Side-chain swaps in a minibinder against a phage AB hydrolase-1 domain-containing protein

The surface that the binder covers combines a hydrophobic helical patch with several loops that carry exposed aromatic and polar side chains. It belongs to an AB hydrolase-1 domain-containing protein from an uncultured Caudovirales phage, and the binder is a 63-residue design with two helices joined by a loop.

Target sequence: MLLVYIHGASATSESFNYIRQHFTEYENIVINYDSRNGFEKNLADMRYQLNKYHSIFFICHSLGGIYALHLADELKDKVIGAVTLSTPYGGAEVADVAKYFLPYSRLLKDIGPSSWAMRHAASIHIPHKWINIVTTKGSSPWVPQPNDGVVTIASQKTRADIMELIELDYNHYEIVLSDQVVGIIRDRILSSP

Starting binder sequence: MTYREKLEEFLDAVRAQYEALREEEERRNRGRPNPVLRAEIEFYAELIFELEQELAKVKREEQ

Predicted structure:
Amino acid sequence: MLLVYIHGASATSESFNYIRQHFTEYENIVINYDSRNGFEKNLADMRYQLNKYHSIFFICHSLGGIYALHLADELKDKVIGAVTLSTPYGGAEVADVAKYFLPYSRLLKDIGPSSWAMRHAASIHIPHKWINIVTTKGSSPWVPQPNDGVVTIASQKTRADIMELIELDYNHYEIVLSDQVVGIIRDRILSSP
Amino acid sequence: MTYREKLEEFLDAVRAQYEALREEEERRNRGRPNPVLRAEIEFYAELIFELEQELAKVKREEQ
Repeated sequence: MLLVYIHGASATSESFNYIRQHFTEYENIVINYDSRNGFEKNLADMRYQLNKYHSIFFICHSLGGIYALHLADELKDKVIGAVTLSTPYGGAEVADVAKYFLPYSRLLKDIGPSSWAMRHAASIHIPHKWINIVTTKGSSPWVPQPNDGVVTIASQKTRADIMELIELDYNHYEIVLSDQVVGIIRDRILSSP
Repeated sequence: MTYREKLEEFLDAVRAQYEALREEEERRNRGRPNPVLRAEIEFYAELIFELEQELAKVKREEQ
């Protein structure tokens, strides 16, 4: 089993420093990418890097889970499962507001509900058990719906048709330091074929 | 509301979130570092910068 870590927008591979310490018995790849380079370019680079591997298990945060879902569709049976954290499968609503004022931002175009990245991901079906950990603690001054401080709970729940949803009382950034997350990942890995 | 007024309102909201995240980080400095919180702070800092450039452009065009 190869653990593949994918961080969120504006973040780095350091997002997983805490979680990784608990899975040192597994070979791993920690993806590091610039979310401003464009979703399709980054996706192609990740696919090229991962195409030679098998038994891939994704551990992702936020936007990283969107990359993982696309990769699972493209890599087929090379991917065996995932745990994604706070991933907004319906898109980040703030991006649609922000791109009204900043229409040329590649990142804002990629993370909004209307983006190709989110709309294409909505059509993906996978044969594996996929977990999204839904973070429920937080508020945002521009999002009136229940949210984790960054993305809505509704956006995180968008793919309940193909995913197991586990709600945890954490915000968008606390979740990467959660011992409960470590336990969920371990249980999912140990139950994999 | 005018485009400029909507922009100012949104920029004020983004600034408020940025300051709240910075206060959160300072409160947590003695705890475990959180690289995702750092990344969120950097995201909003860049967003504020870009929105301020847009606002400056709008104000010049209104003259």

At one end of the starting interface, the binder's Y3, K6, L7 and L51 gather around target F101. In the middle, binder F10, V14, Q17 and Y44 meet target W142. At the other end, the binder's loop and the adjoining helical turns enclose target Y173. All structures and all gains or losses in binding described here are computed, and none has been checked by experiment. Each variant is built on, and compared with, the best design up to that point, called the working design.

1. A39Q with F43M brings a large predicted loss. Both swaps lie in the second helix. Glutamine keeps the contact that alanine makes with target A11, whereas methionine leaves target L107, the partner of the phenylalanine, for target S10. Trading a hydrophobic partner for a polar one may be costly, although the added bulk at 39 could also matter. The starting sequence remains the working design.

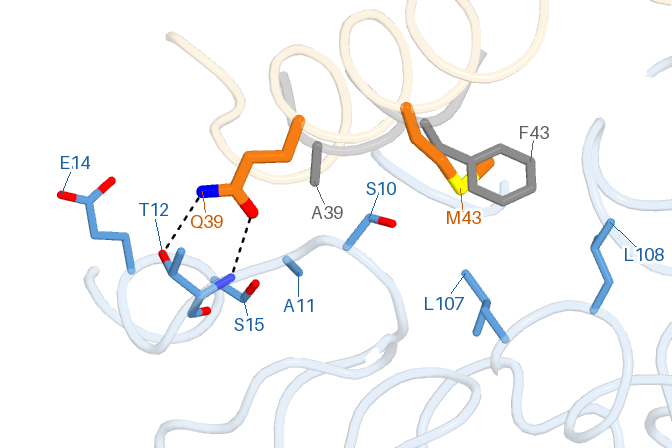
A39Q and F43M near target S10, A11 and L107, with old side chains in gray, new ones in orange and target residues in blue. Dashes in these pictures mark polar contacts in a single prediction; the text follows the consensus of the predictions, so the two can differ.

2. R32E leaves predicted binding about the same. This loop arginine only grazes target Y18, and the glutamate finds no lasting partner. Indifference to a charge reversal suggests that the position contributes little, and the swap is not kept.

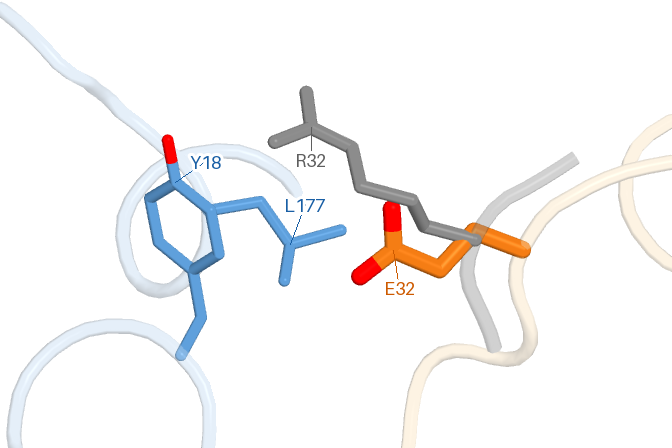
R32E beside target Y18 and L177.

3. L21F yields a predicted gain. Leucine in the first helix scarcely reaches target Y173, while phenylalanine rests against it, probably because the larger, flat ring spans the gap and offers a good surface to another aromatic. Elsewhere, binder F43 picks up target L108 and I111. As the only swap, L21F earns the credit and enters the working design.

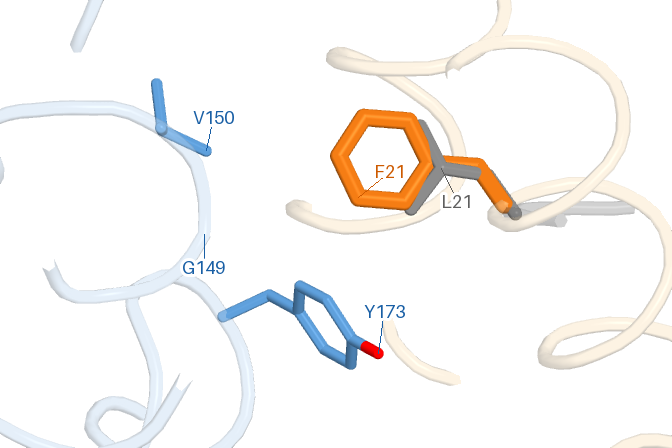
L21F with target G149, V150 and Y173.

4. Together, Y3F, F10R, E24A and L47F give a large predicted loss. The complex cannot be modelled with confidence, so the new contacts are unknown. Beforehand, binder Y3 lies on target Y100 and F101, E24 on target Y173, and F10 among target V94, V97, A98, F101 and W142, while L47 is marginal. Placing a charge in the hydrophobic surroundings of F10 is the likeliest fault, but it is not isolated. All four swaps are discarded.

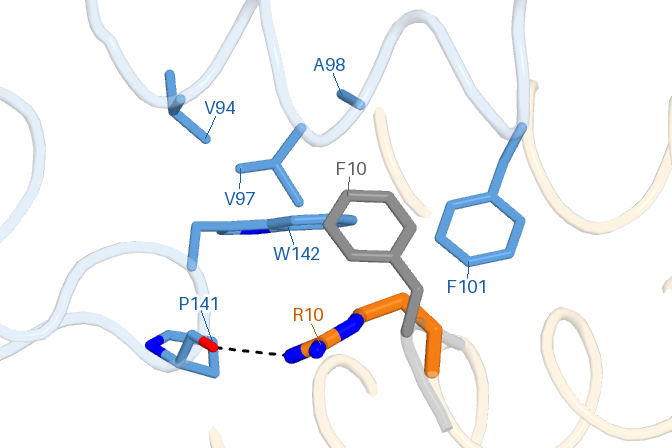
F10R among target V94, V97, A98, F101, P141 and W142.

5. With P35S, predicted binding hardly moves. Proline at the start of the second helix sits against target E14 and S15; serine keeps the contact with E14 and hydrogen-bonds to the backbone of both. Such bonds may do little more than replace bonds to water. The working design retains proline.

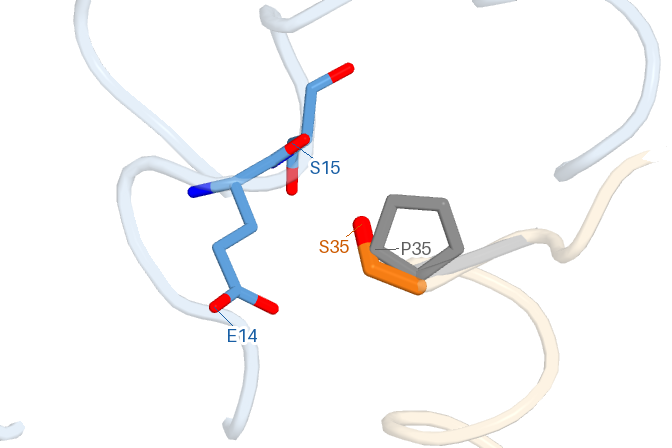
P35S next to target E14 and S15.

6. A20R and V36A produce a predicted gain. In the first helix, arginine reaches the backbone of target S139 with a hydrogen bond, where alanine has no stable contact. In the second, shortening valine to alanine gives up target S15 and H61 but preserves Y173 and V176. The new bond may help, or the smaller residue may let the helix seat more comfortably. Both swaps are carried forward.

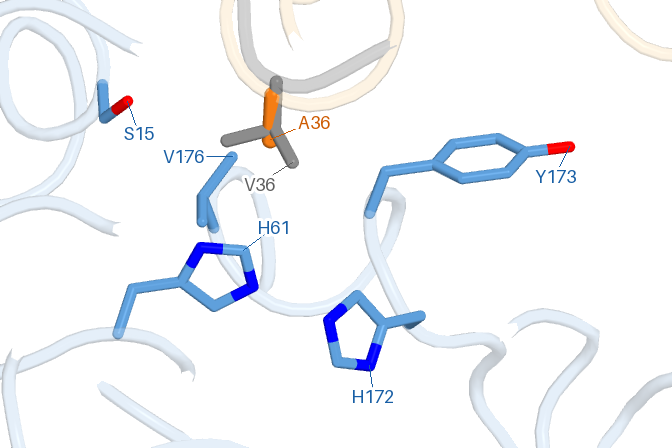
V36A facing target S15, H61, H172, Y173 and V176.

7. A predicted loss follows from E40Y and E46W. Binder E40 touches target V150, and tyrosine keeps that contact while also meeting target H172 and hydrogen-bonding to it and to S62. Tryptophan at 46 gives up the salt bridge to target R36 and lies on target L108, which binder F43 no longer touches. The added contacts may fail to repay the broken ion pair and the competition for L108. Neither swap is adopted.

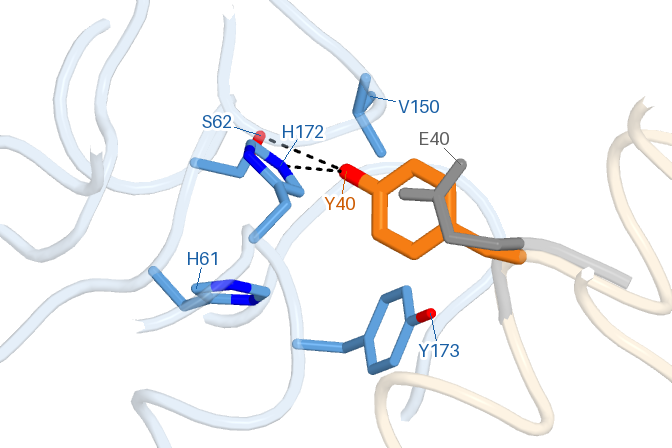
E40Y with target H61, S62, V150, H172 and Y173.

8. R32N makes no appreciable difference to predicted binding. In the current working design the arginine lies against target L177, and the shorter asparagine loses that contact without finding another. As in variant 2, this loop side chain appears dispensable, though the arginine stays.

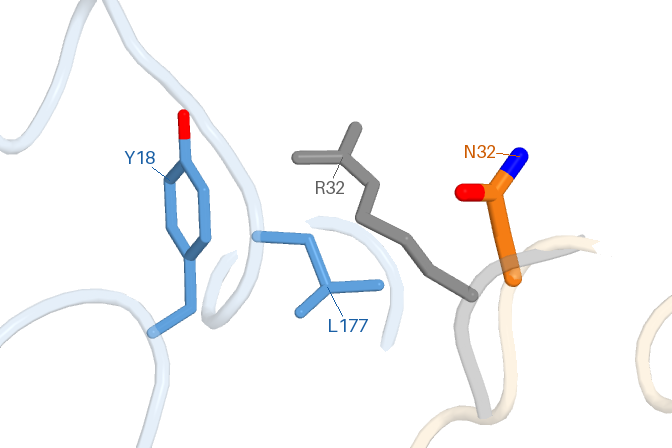
R32N near target Y18 and L177.

9. Pairing L37Y with Y44M results in a large predicted loss. Tyrosine at 37 still contacts target Y173, as leucine does, but binder E24 slips off that ring. Methionine at 44 fails to maintain the original tyrosine's contact with target W142. Lost aromatic packing and crowding around Y173 are both plausible causes, and the pair is set aside.

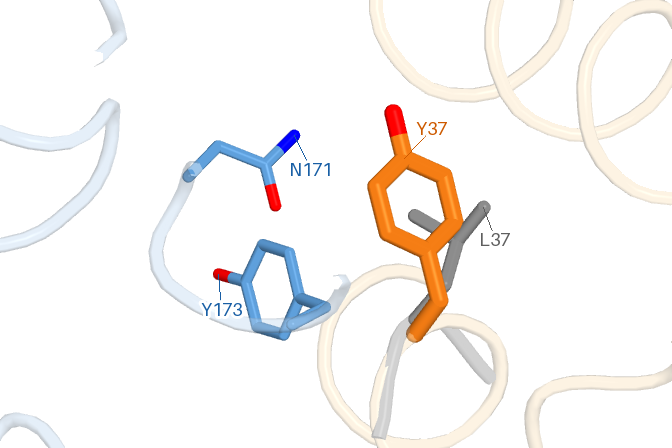
L37Y beside target N171 and Y173.

10. L37Y with F43M also carries a large predicted loss. Here the tyrosine leaves target Y173 and merely brushes N171 and E174, while binder N34 loses its hydrogen bond to the Y173 backbone. Methionine again turns to target S10, abandoning L107, L108 and I111. Each swap has now appeared in two unfavorable variants, which casts suspicion on both without separating them. The working design is unchanged.

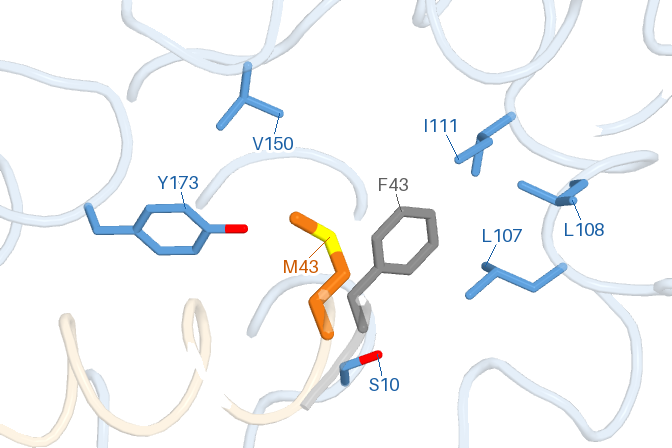
F43M with target S10, L107, L108, I111, V150 and Y173.

11. The combination of Q17L, E42D, L47F and E54R gives a large predicted loss. Leucine at 17 keeps target P141 and W142 but cannot form glutamine's hydrogen bond to the backbone of target G149. Phenylalanine at 47 presses on target A98 and L102, which leucine only skims, while positions 42 and 54 remain peripheral. Binder E24 and N34 both stop packing against target Y173, so the missing bond or the added bulk may shift the binder as a whole. None of these swaps is kept.

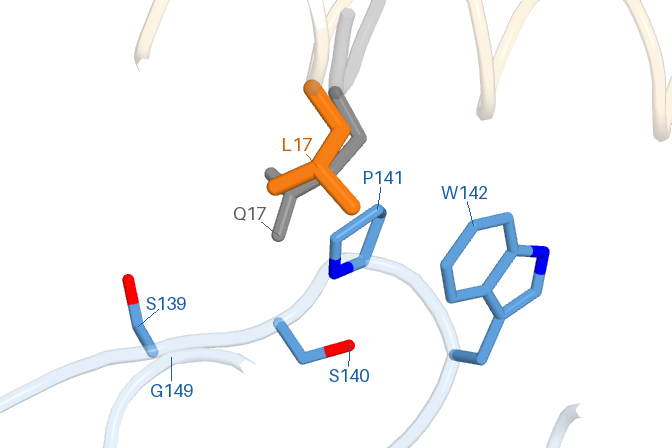
Q17L along target S139, S140, P141, W142 and G149.

12. For Q17N, R20K, E40R and L47Y, the result is a large predicted loss. Asparagine at 17 exchanges target G149 and W142 for a hydrogen bond to S140, and lysine at 20 still bonds to target S139. Arginine at 40 leaves target V150 to bond with Y173, and tyrosine at 47 settles on target L102. Binder E24 and N34 again lose their packing on Y173. The new hydrogen bonds apparently do not compensate, although no single cause can be assigned, and the set is dropped.

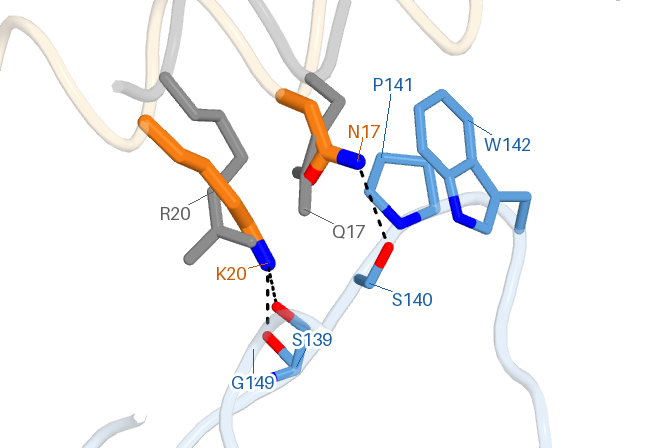
Q17N and R20K beside target S139, S140, P141, W142 and G149.

13. R20K, E24D, A39G and E40I lead to a predicted gain. Isoleucine at 40 packs on target Y173 as well as V150, putting a nonpolar side chain against largely nonpolar surfaces. Aspartate at 24 hydrogen-bonds to Y173 and avoids the close approach to the like-charged target E174. Glycine at 39 loosens the contact with target A11. Lysine at 20 gives up the bond to target S139, which suggests that this bond is not essential. The improved surroundings of Y173 are a reasonable explanation, but credit is shared, and all four swaps join the working design.

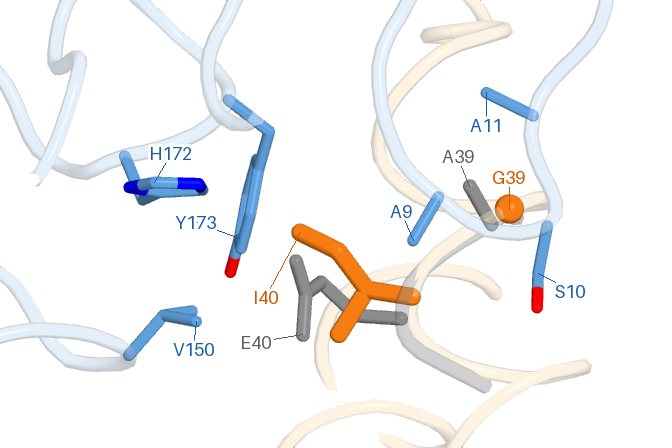
E40I and A39G with target A9, S10, A11, V150, H172 and Y173.

14. A13P is essentially neutral in the prediction. Proline in the first helix packs against target P141 and W142, which alanine now only approaches, while binder E50 loses a hydrogen bond to target S105. Proline also tends to strain a helix, which could offset the closer fit. Alanine is retained.

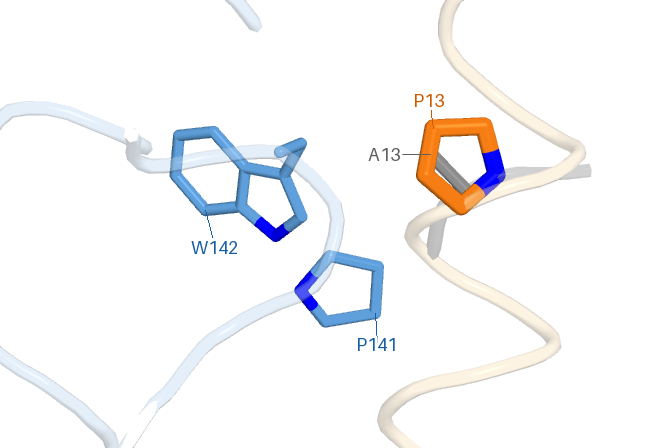
A13P against target P141 and W142.

15. F21T with A36I incurs a large predicted loss. Threonine holds neither of the phenylalanine's partners, target V150 and Y173. Isoleucine at 36 adds target S15 and H61, as valine once did, while binder F43 and L47 lose target I111 and L108, respectively. Removing the ring that helps in variant 3 probably hurts, and a branched residue at 36 may prop the helix away from the surface. Both swaps are rejected.

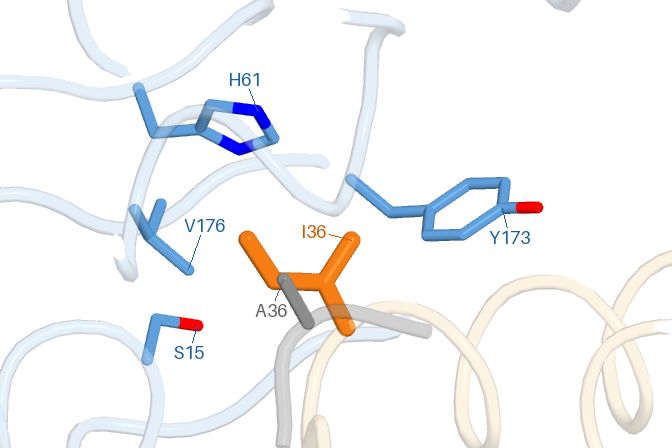
A36I facing target S15, H61, Y173 and V176.

The best design overall is variant 13, which differs from the start by A20K, L21F, E24D, V36A, A39G and E40I. It shows a large predicted gain over the starting binder, and its interface is modelled with confidence.

Final binder sequence: MTYREKLEEFLDAVRAQYEKFREDEERRNRGRPNPALRGIIEFYAELIFELEQELAKVKREEQ

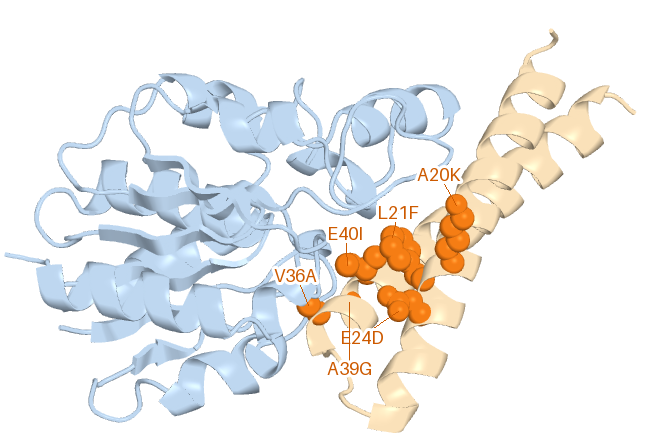
The whole final complex, with the target in pale blue, the binder in pale orange and side chains that differ from the start as orange spheres.

The predictions favor a binder that closely surrounds target Y173, with an aromatic ring at 21, aliphatic side chains at 37 and 40, and hydrogen bonds from D24 and N34. They also favor keeping F10 on the hydrophobic patch around target F101, Y44 on target W142, and F43 on target L107 and I111. Polar support comes from Q17 beside target S140 and from the salt bridges of binder R28 with target E174 and binder E46 with target R36. Small residues appear to suit binder positions 36 and 39, whereas 13, 32 and 35 tolerate the swaps tried.

The swaps to avoid, on these predictions, are a charge at 10, a small polar residue at 21, methionine at 43 or 44, aromatic rings at 37 or 47, and tyrosine or arginine at 40. Each was tested only alongside other swaps, so these cautions are less firmly supported than the preference for phenylalanine at 21.